Binder mutations against an archaeal PIN domain-containing protein

An exposed tyrosine stood out on the binding site of the target, a PIN domain-containing protein from Archaea, with a methionine, a phenylalanine and an aspartate on the helical surface nearby. All structures and binding effects described here were predicted, not measured.

Target sequence: MIEFVLDSYAIIEFLKGNKKFEKYFDEGKSVTTKLQMAEVYFNVLRDFGELMAEYDYDSLIGFEHPLSDETIKGAMRKRLELKQKGKDISYADAIGYQLSLDLKAKFITGDNEFRDLENVIFIK

Starting sequence of the 67-residue minibinder: SLRLKAYLKARQLALKLAEKYVDKYFPEITDPEEREKVRREVFVDIFVSLLEGFSPEEIIEIADELL

The binder met the target with its first two helices. Each candidate was compared with the parent sequence, meaning the best design at that point.

The first candidate, L4M, changed a helix 1 leucine that rested on target Phe63. It was expected to equal the parent sequence in binding and was not kept. Methionine also reached target Phe14 and Ser59, but the cost of ordering a flexible side chain may have offset that packing.

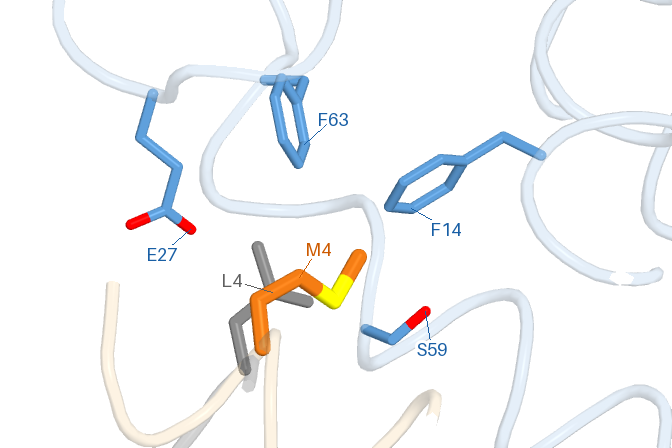
L4M beside target Phe14, Glu27, Ser59 and Phe63, with the old side chain gray, the new one orange and target residues blue. Each close-up shows one of several predicted models, with close polar atoms joined by dashes; the description keeps to bonds found in a majority of the models.

Y7I replaced a helix 1 tyrosine that lay against target Tyr55 and Ser59 and hydrogen-bonded to the Asp56 side chain and the backbone of Tyr55 and Asp56. The prediction was for looser binding. Isoleucine kept the packing but made none of those bonds, suggesting that a hydrophobic contact alone was insufficient here.

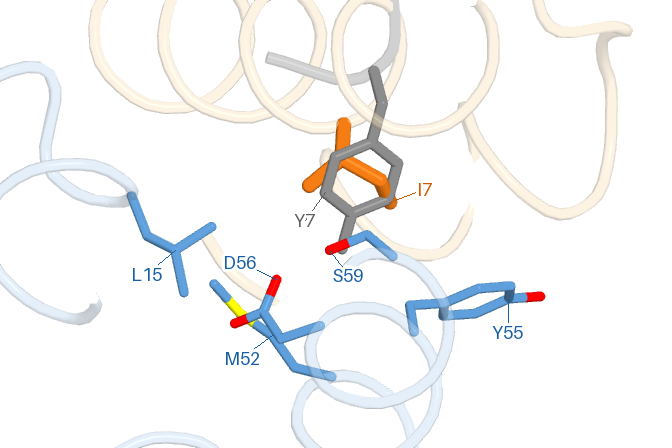
Y7I with target Leu15, Met52, Tyr55, Asp56 and Ser59.

I62L altered a helix 3 residue with no lasting target contact. It had essentially no effect on computed binding and was set aside. Leucine likewise stayed clear of the interface.

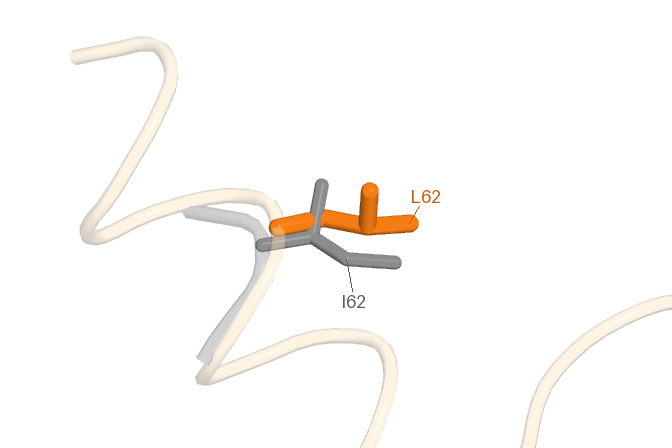
I62L, with no target residue near enough to draw.

R40N shortened a helix 2 arginine that leaned on target Asp47 and Phe48 and hydrogen-bonded to the Asp47 backbone. This candidate was expected to surpass the parent sequence and took its place. Asparagine retained the backbone bond and the Phe48 contact, plausibly with less flexibility to lose on binding.

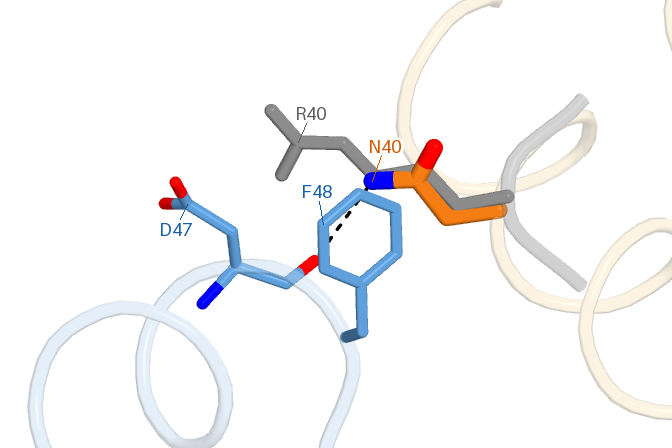
R40N with target Asp47 and Phe48.

F47E put an acid where a helix 2 phenylalanine had covered target Met52 and Tyr55. Modelled binding was far looser. Glutamate touched only Met52, and binder Tyr7 and Asn40 each lost a bond to the target backbone. A carboxylate was probably costly to bury on this nonpolar patch.

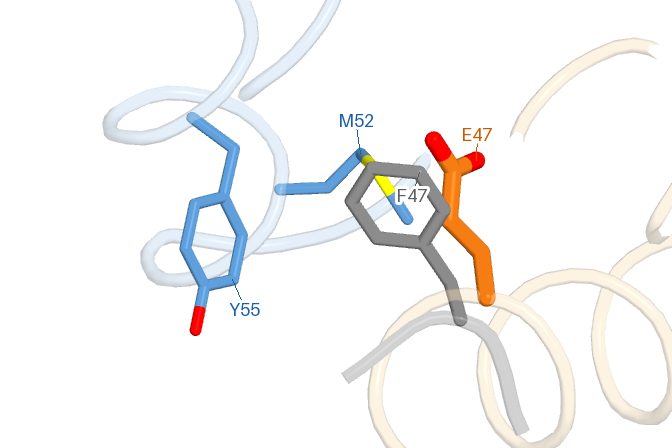
F47E with target Met52 and Tyr55.

Y7Q/E52M changed the tyrosine bonded to target Tyr55 and Asp56, along with a helix 2 glutamate that grazed Tyr55. The pair greatly weakened predicted binding. Binder Gln7 held on to Tyr55 but lost target Asp56 and Ser59, while the new methionine found no stable partner. The tyrosine's loss was the likelier cause, given Y7I.

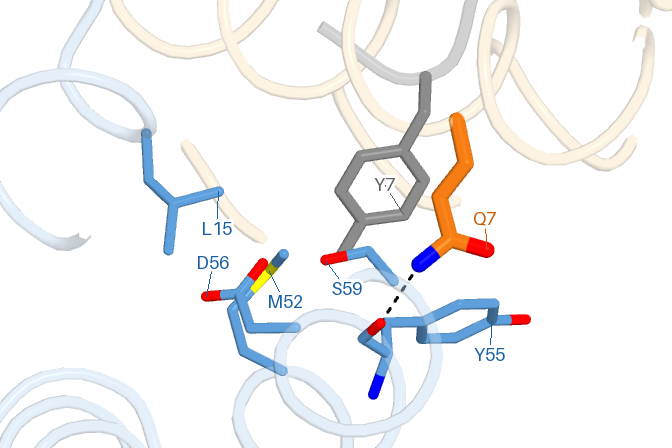
Y7Q with target Leu15, Met52, Tyr55, Asp56 and Ser59.

E36Q neutralized a helix 2 glutamate that had no persistent target contact. The candidate was expected to outperform the parent sequence and was carried forward with R40N. Glutamine hydrogen-bonded to the backbone of target Asp47, and binder Leu15 and Arg39 settled onto target Phe48. The amide probably helped by supplying a hydrogen-bond donor and removing negative charge near an aspartate.

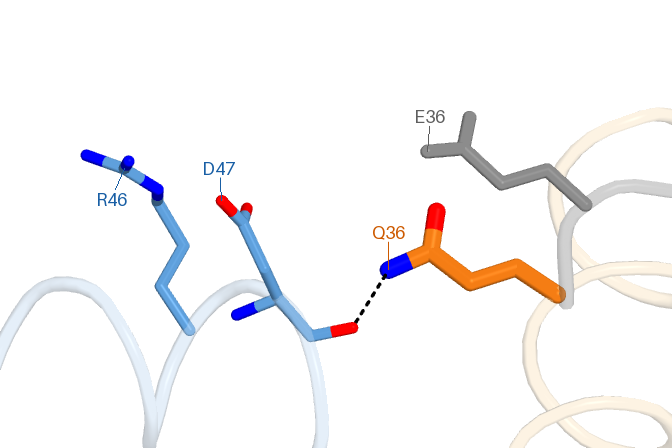
E36Q with target Arg46 and Asp47.

R39W/L51V changed helix 2 residues that touched target Phe48 and Tyr55, respectively. Binding was predicted to be much looser. Both replacements kept those partners, but binder Leu15 left Phe48 and binder Gln36 lost its bond to target Asp47. Tryptophan may have crowded that corner, although neither mutation was tested alone.

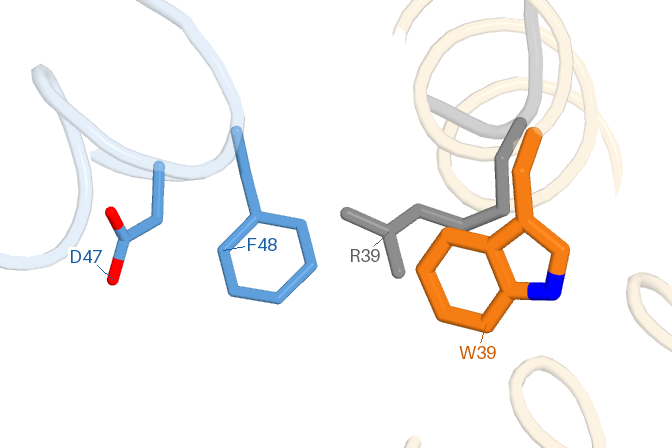
R39W with target Asp47 and Phe48.

L4F enlarged the leucine that by then sat against target Phe14 and Phe63. It sharply weakened computed binding. The ring added contacts with target Glu27 and Ser59, yet binder Leu8 parted from target Leu15, binder Leu15 from target Phe48, and binder Gln36 from target Asp47. Unlike pliable methionine, a rigid ring may have forced its neighbors out of position.

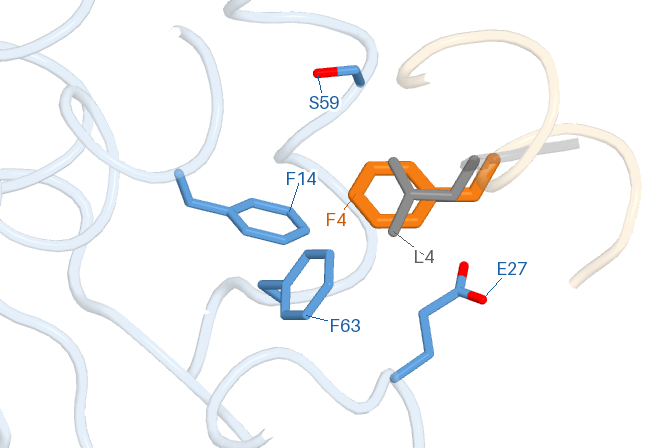
L4F with target Phe14, Glu27, Ser59 and Phe63.

Q12H/L51I replaced a helix 1 glutamine that brushed target Lys16 and the leucine on target Tyr55. The candidate was expected to fall short of the parent sequence. Histidine bonded to the backbone of target Phe14 and touched Gly17, while isoleucine scarcely reached Tyr55. Binder Leu4, Leu8 and Leu15 all lost hydrophobic contacts, which perhaps outweighed the gains.

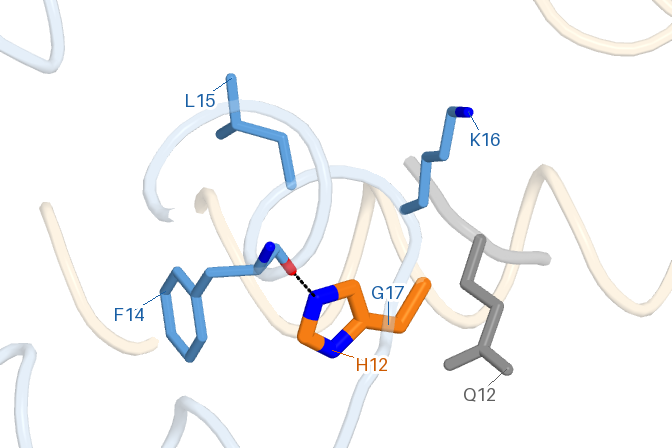
Q12H with target Phe14, Leu15, Lys16 and Gly17.

N40F removed the asparagine that bonded to the backbone of target Asp47 and touched Phe48. The modelled complex was far looser. Phenylalanine lay against both residues but could not hydrogen-bond, and binder Gln36 lost its bond too. The position appeared to suit a compact polar side chain.

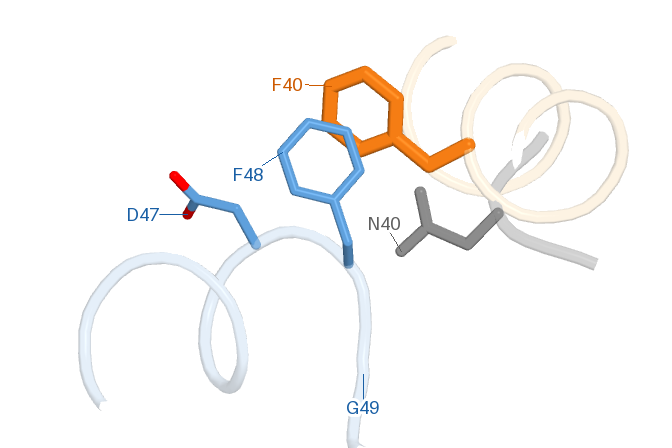
N40F with target Asp47, Phe48 and Gly49.

Y7K/L8Y exchanged the tyrosine bonded to target Tyr55 and Asp56, and the adjacent leucine on target Phe14 and Leu15. Together they severely weakened predicted binding. The new tyrosine reached further, to target Phe63 and the Ser59 backbone, but lysine kept only the packing on Tyr55 and Ser59. The missing hydrogen bonds at position 7 probably contributed.

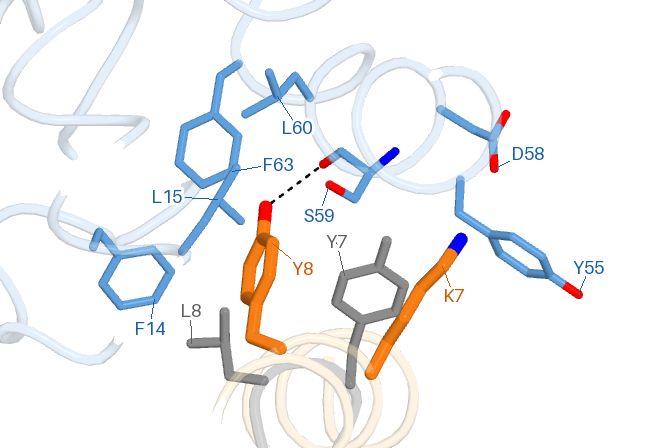
Y7K/L8Y with target Phe14, Leu15, Tyr55, Asp58, Ser59, Leu60 and Phe63.

L15W enlarged the helix 1 leucine resting on target Phe48. This candidate was expected to bind less well than the parent sequence. Tryptophan still met Phe48, but binder Arg39 no longer did, and the bond from binder Gln36 to target Asp47 disappeared, consistent with crowding.

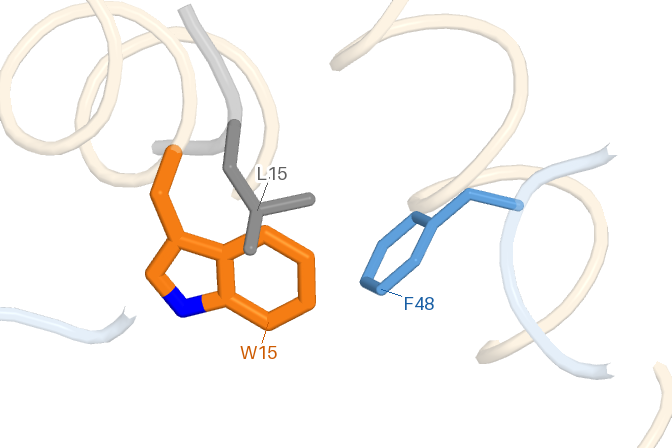
L15W with target Phe48.

S1Q/L8I changed the N-terminal serine, which skimmed target Glu27, and the leucine on target Phe14 and Leu15. It was predicted to bind more tightly and became the parent sequence. Glutamine made no lasting contact, and isoleucine kept both partners. Binder Arg11 gained packing on target Asp56, although binder Lys9 approached the like-charged target Lys19. Branching nearer the backbone may have seated helix 1 better, but the contacts did not clearly explain the gain or assign it to either mutation.

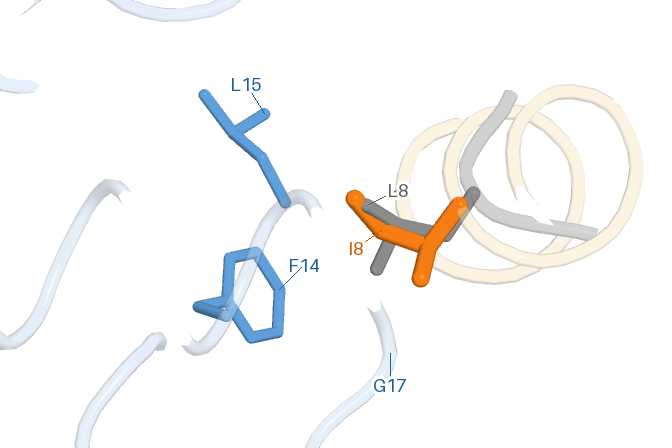
L8I with target Phe14, Leu15 and Gly17.

F47Y added a hydroxyl to the ring covering target Met52 and Tyr55. It greatly weakened computed binding. Tyrosine kept that packing and bonded to target Asp56, but the binder shifted and its Tyr7 lost its bonds to the target backbone. Satisfying the new hydroxyl apparently disrupted the existing polar network.

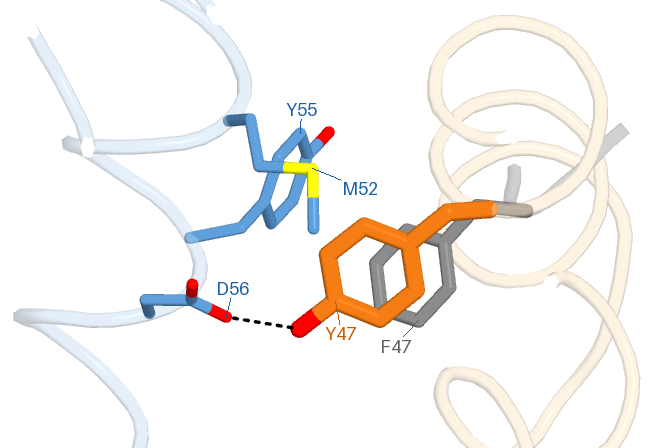
F47Y with target Met52, Tyr55 and Asp56.

I8N/V44W replaced the isoleucine on target Phe14 and Leu15 and a helix 2 valine on target Leu51 and Met52. The candidate was expected to fall far short of the parent sequence. Asparagine bonded to the Phe14 backbone but lost target Leu15, while tryptophan extended to target Tyr55. Either polarity on a hydrophobic patch or excess bulk could have been responsible.

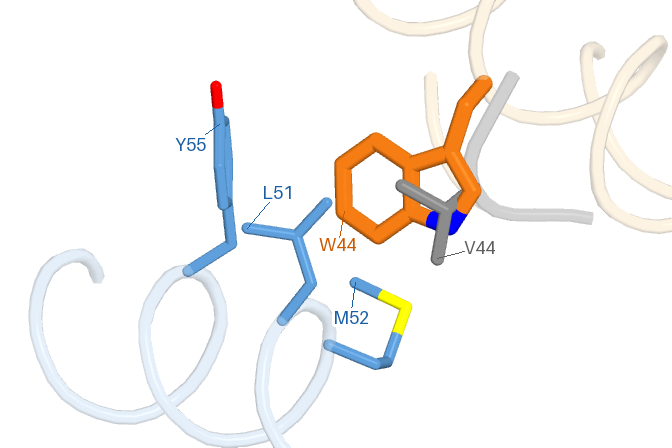
V44W with target Leu51, Met52 and Tyr55.

I8F/L15S changed the same isoleucine and the leucine on target Phe48. The prediction was for much looser binding. Phenylalanine kept the contacts with target Phe14 and Leu15, whereas serine lost touch with the target. Reduced cover for Phe48 was a plausible cause, though the larger ring may also have mattered.

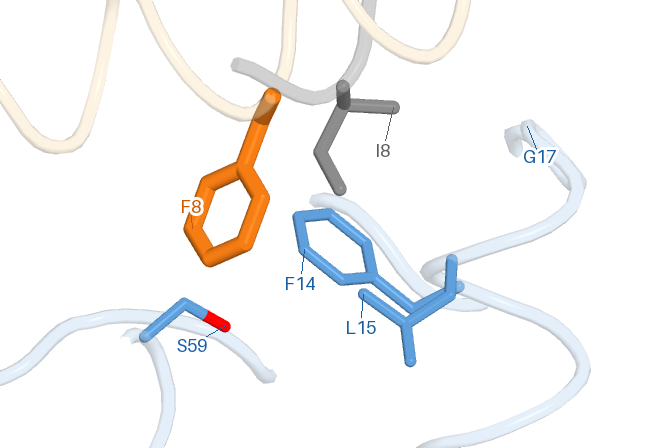
I8F with target Phe14, Leu15, Gly17 and Ser59.

I8L/L15H restored leucine opposite target Phe14 and Leu15 and replaced the leucine on target Phe48. The pair strongly weakened modelled binding. Binder Leu8 kept its partners, but histidine made no stable contact. Since Leu8 had served in earlier parent sequences, histidine seemed the likelier main cause.

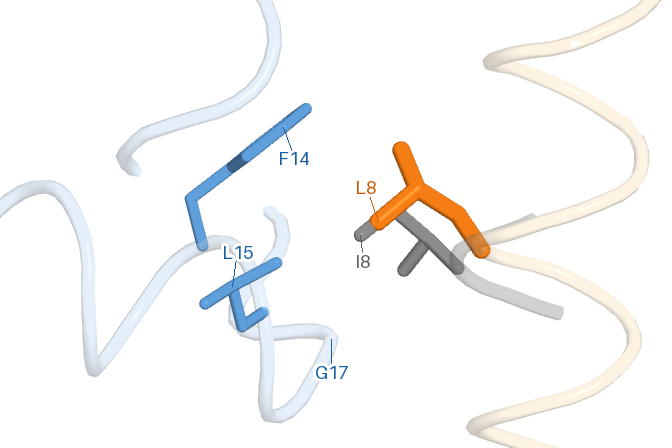
I8L with target Phe14, Leu15 and Gly17.

Q1D/R11H changed the unengaged N-terminal residue and a helix 1 arginine that lay along target Leu15, Met52 and Asp56, forming a salt bridge with the last. The candidate was expected to trail the parent sequence by a wide margin. Aspartate stayed unengaged, and histidine kept the nonpolar contacts but offered Asp56 only a hydrogen bond. Losing the charge pair probably mattered most.

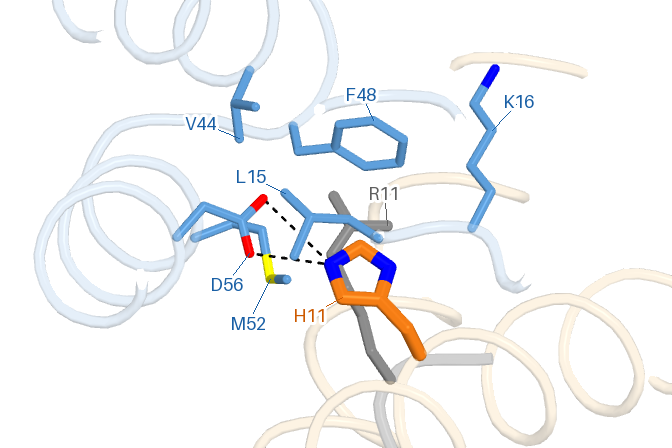
R11H with target Leu15, Lys16, Val44, Phe48, Met52 and Asp56.

The best design overall carried S1Q/L8I/E36Q/R40N. It was predicted to bind far better than the starting sequence, with a confidently modelled interface.

Final sequence: QLRLKAYIKARQLALKLAEKYVDKYFPEITDPEERQKVRNEVFVDIFVSLLEGFSPEEIIEIADELL

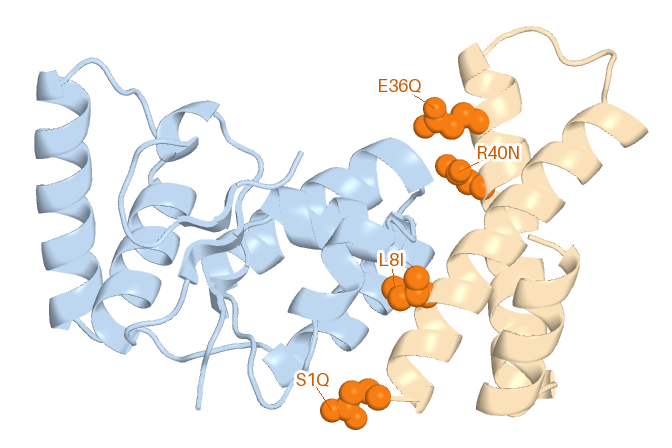
The final complex, with the target pale blue, the binder pale orange and side chains that differ from the start as orange spheres.

The predictions favored a hydrophobic center, with binder Phe43, Val44, Phe47 and Val48 covering target Phe48, Leu51, Met52 and Tyr55. Beside it, they favored tyrosine at binder position 7 for hydrogen bonds to target Tyr55 and Asp56, and probably arginine at 11 for the salt bridge. Neutral amides at binder positions 36 and 40 suited the backbone of target Asp47, and each improved predicted binding as a single mutation. Medium-sized aliphatic residues fared best along helix 1: leucine or methionine at 4 for target Phe14 and Phe63, isoleucine or leucine at 8 for target Phe14 and Leu15, and leucine at 15 for target Phe48.

The predictions disfavored an acid or a hydroxyl at binder position 47 and bulky aromatic rings at 4, 15 and 40. Polar residues at 8 and 15 and tryptophan at 39 and 44 also fared poorly, though only in paired mutations. New contacts generally did not compensate for disturbing the packing around target Phe48 or the hydrogen bonds to target Asp47 and Asp56.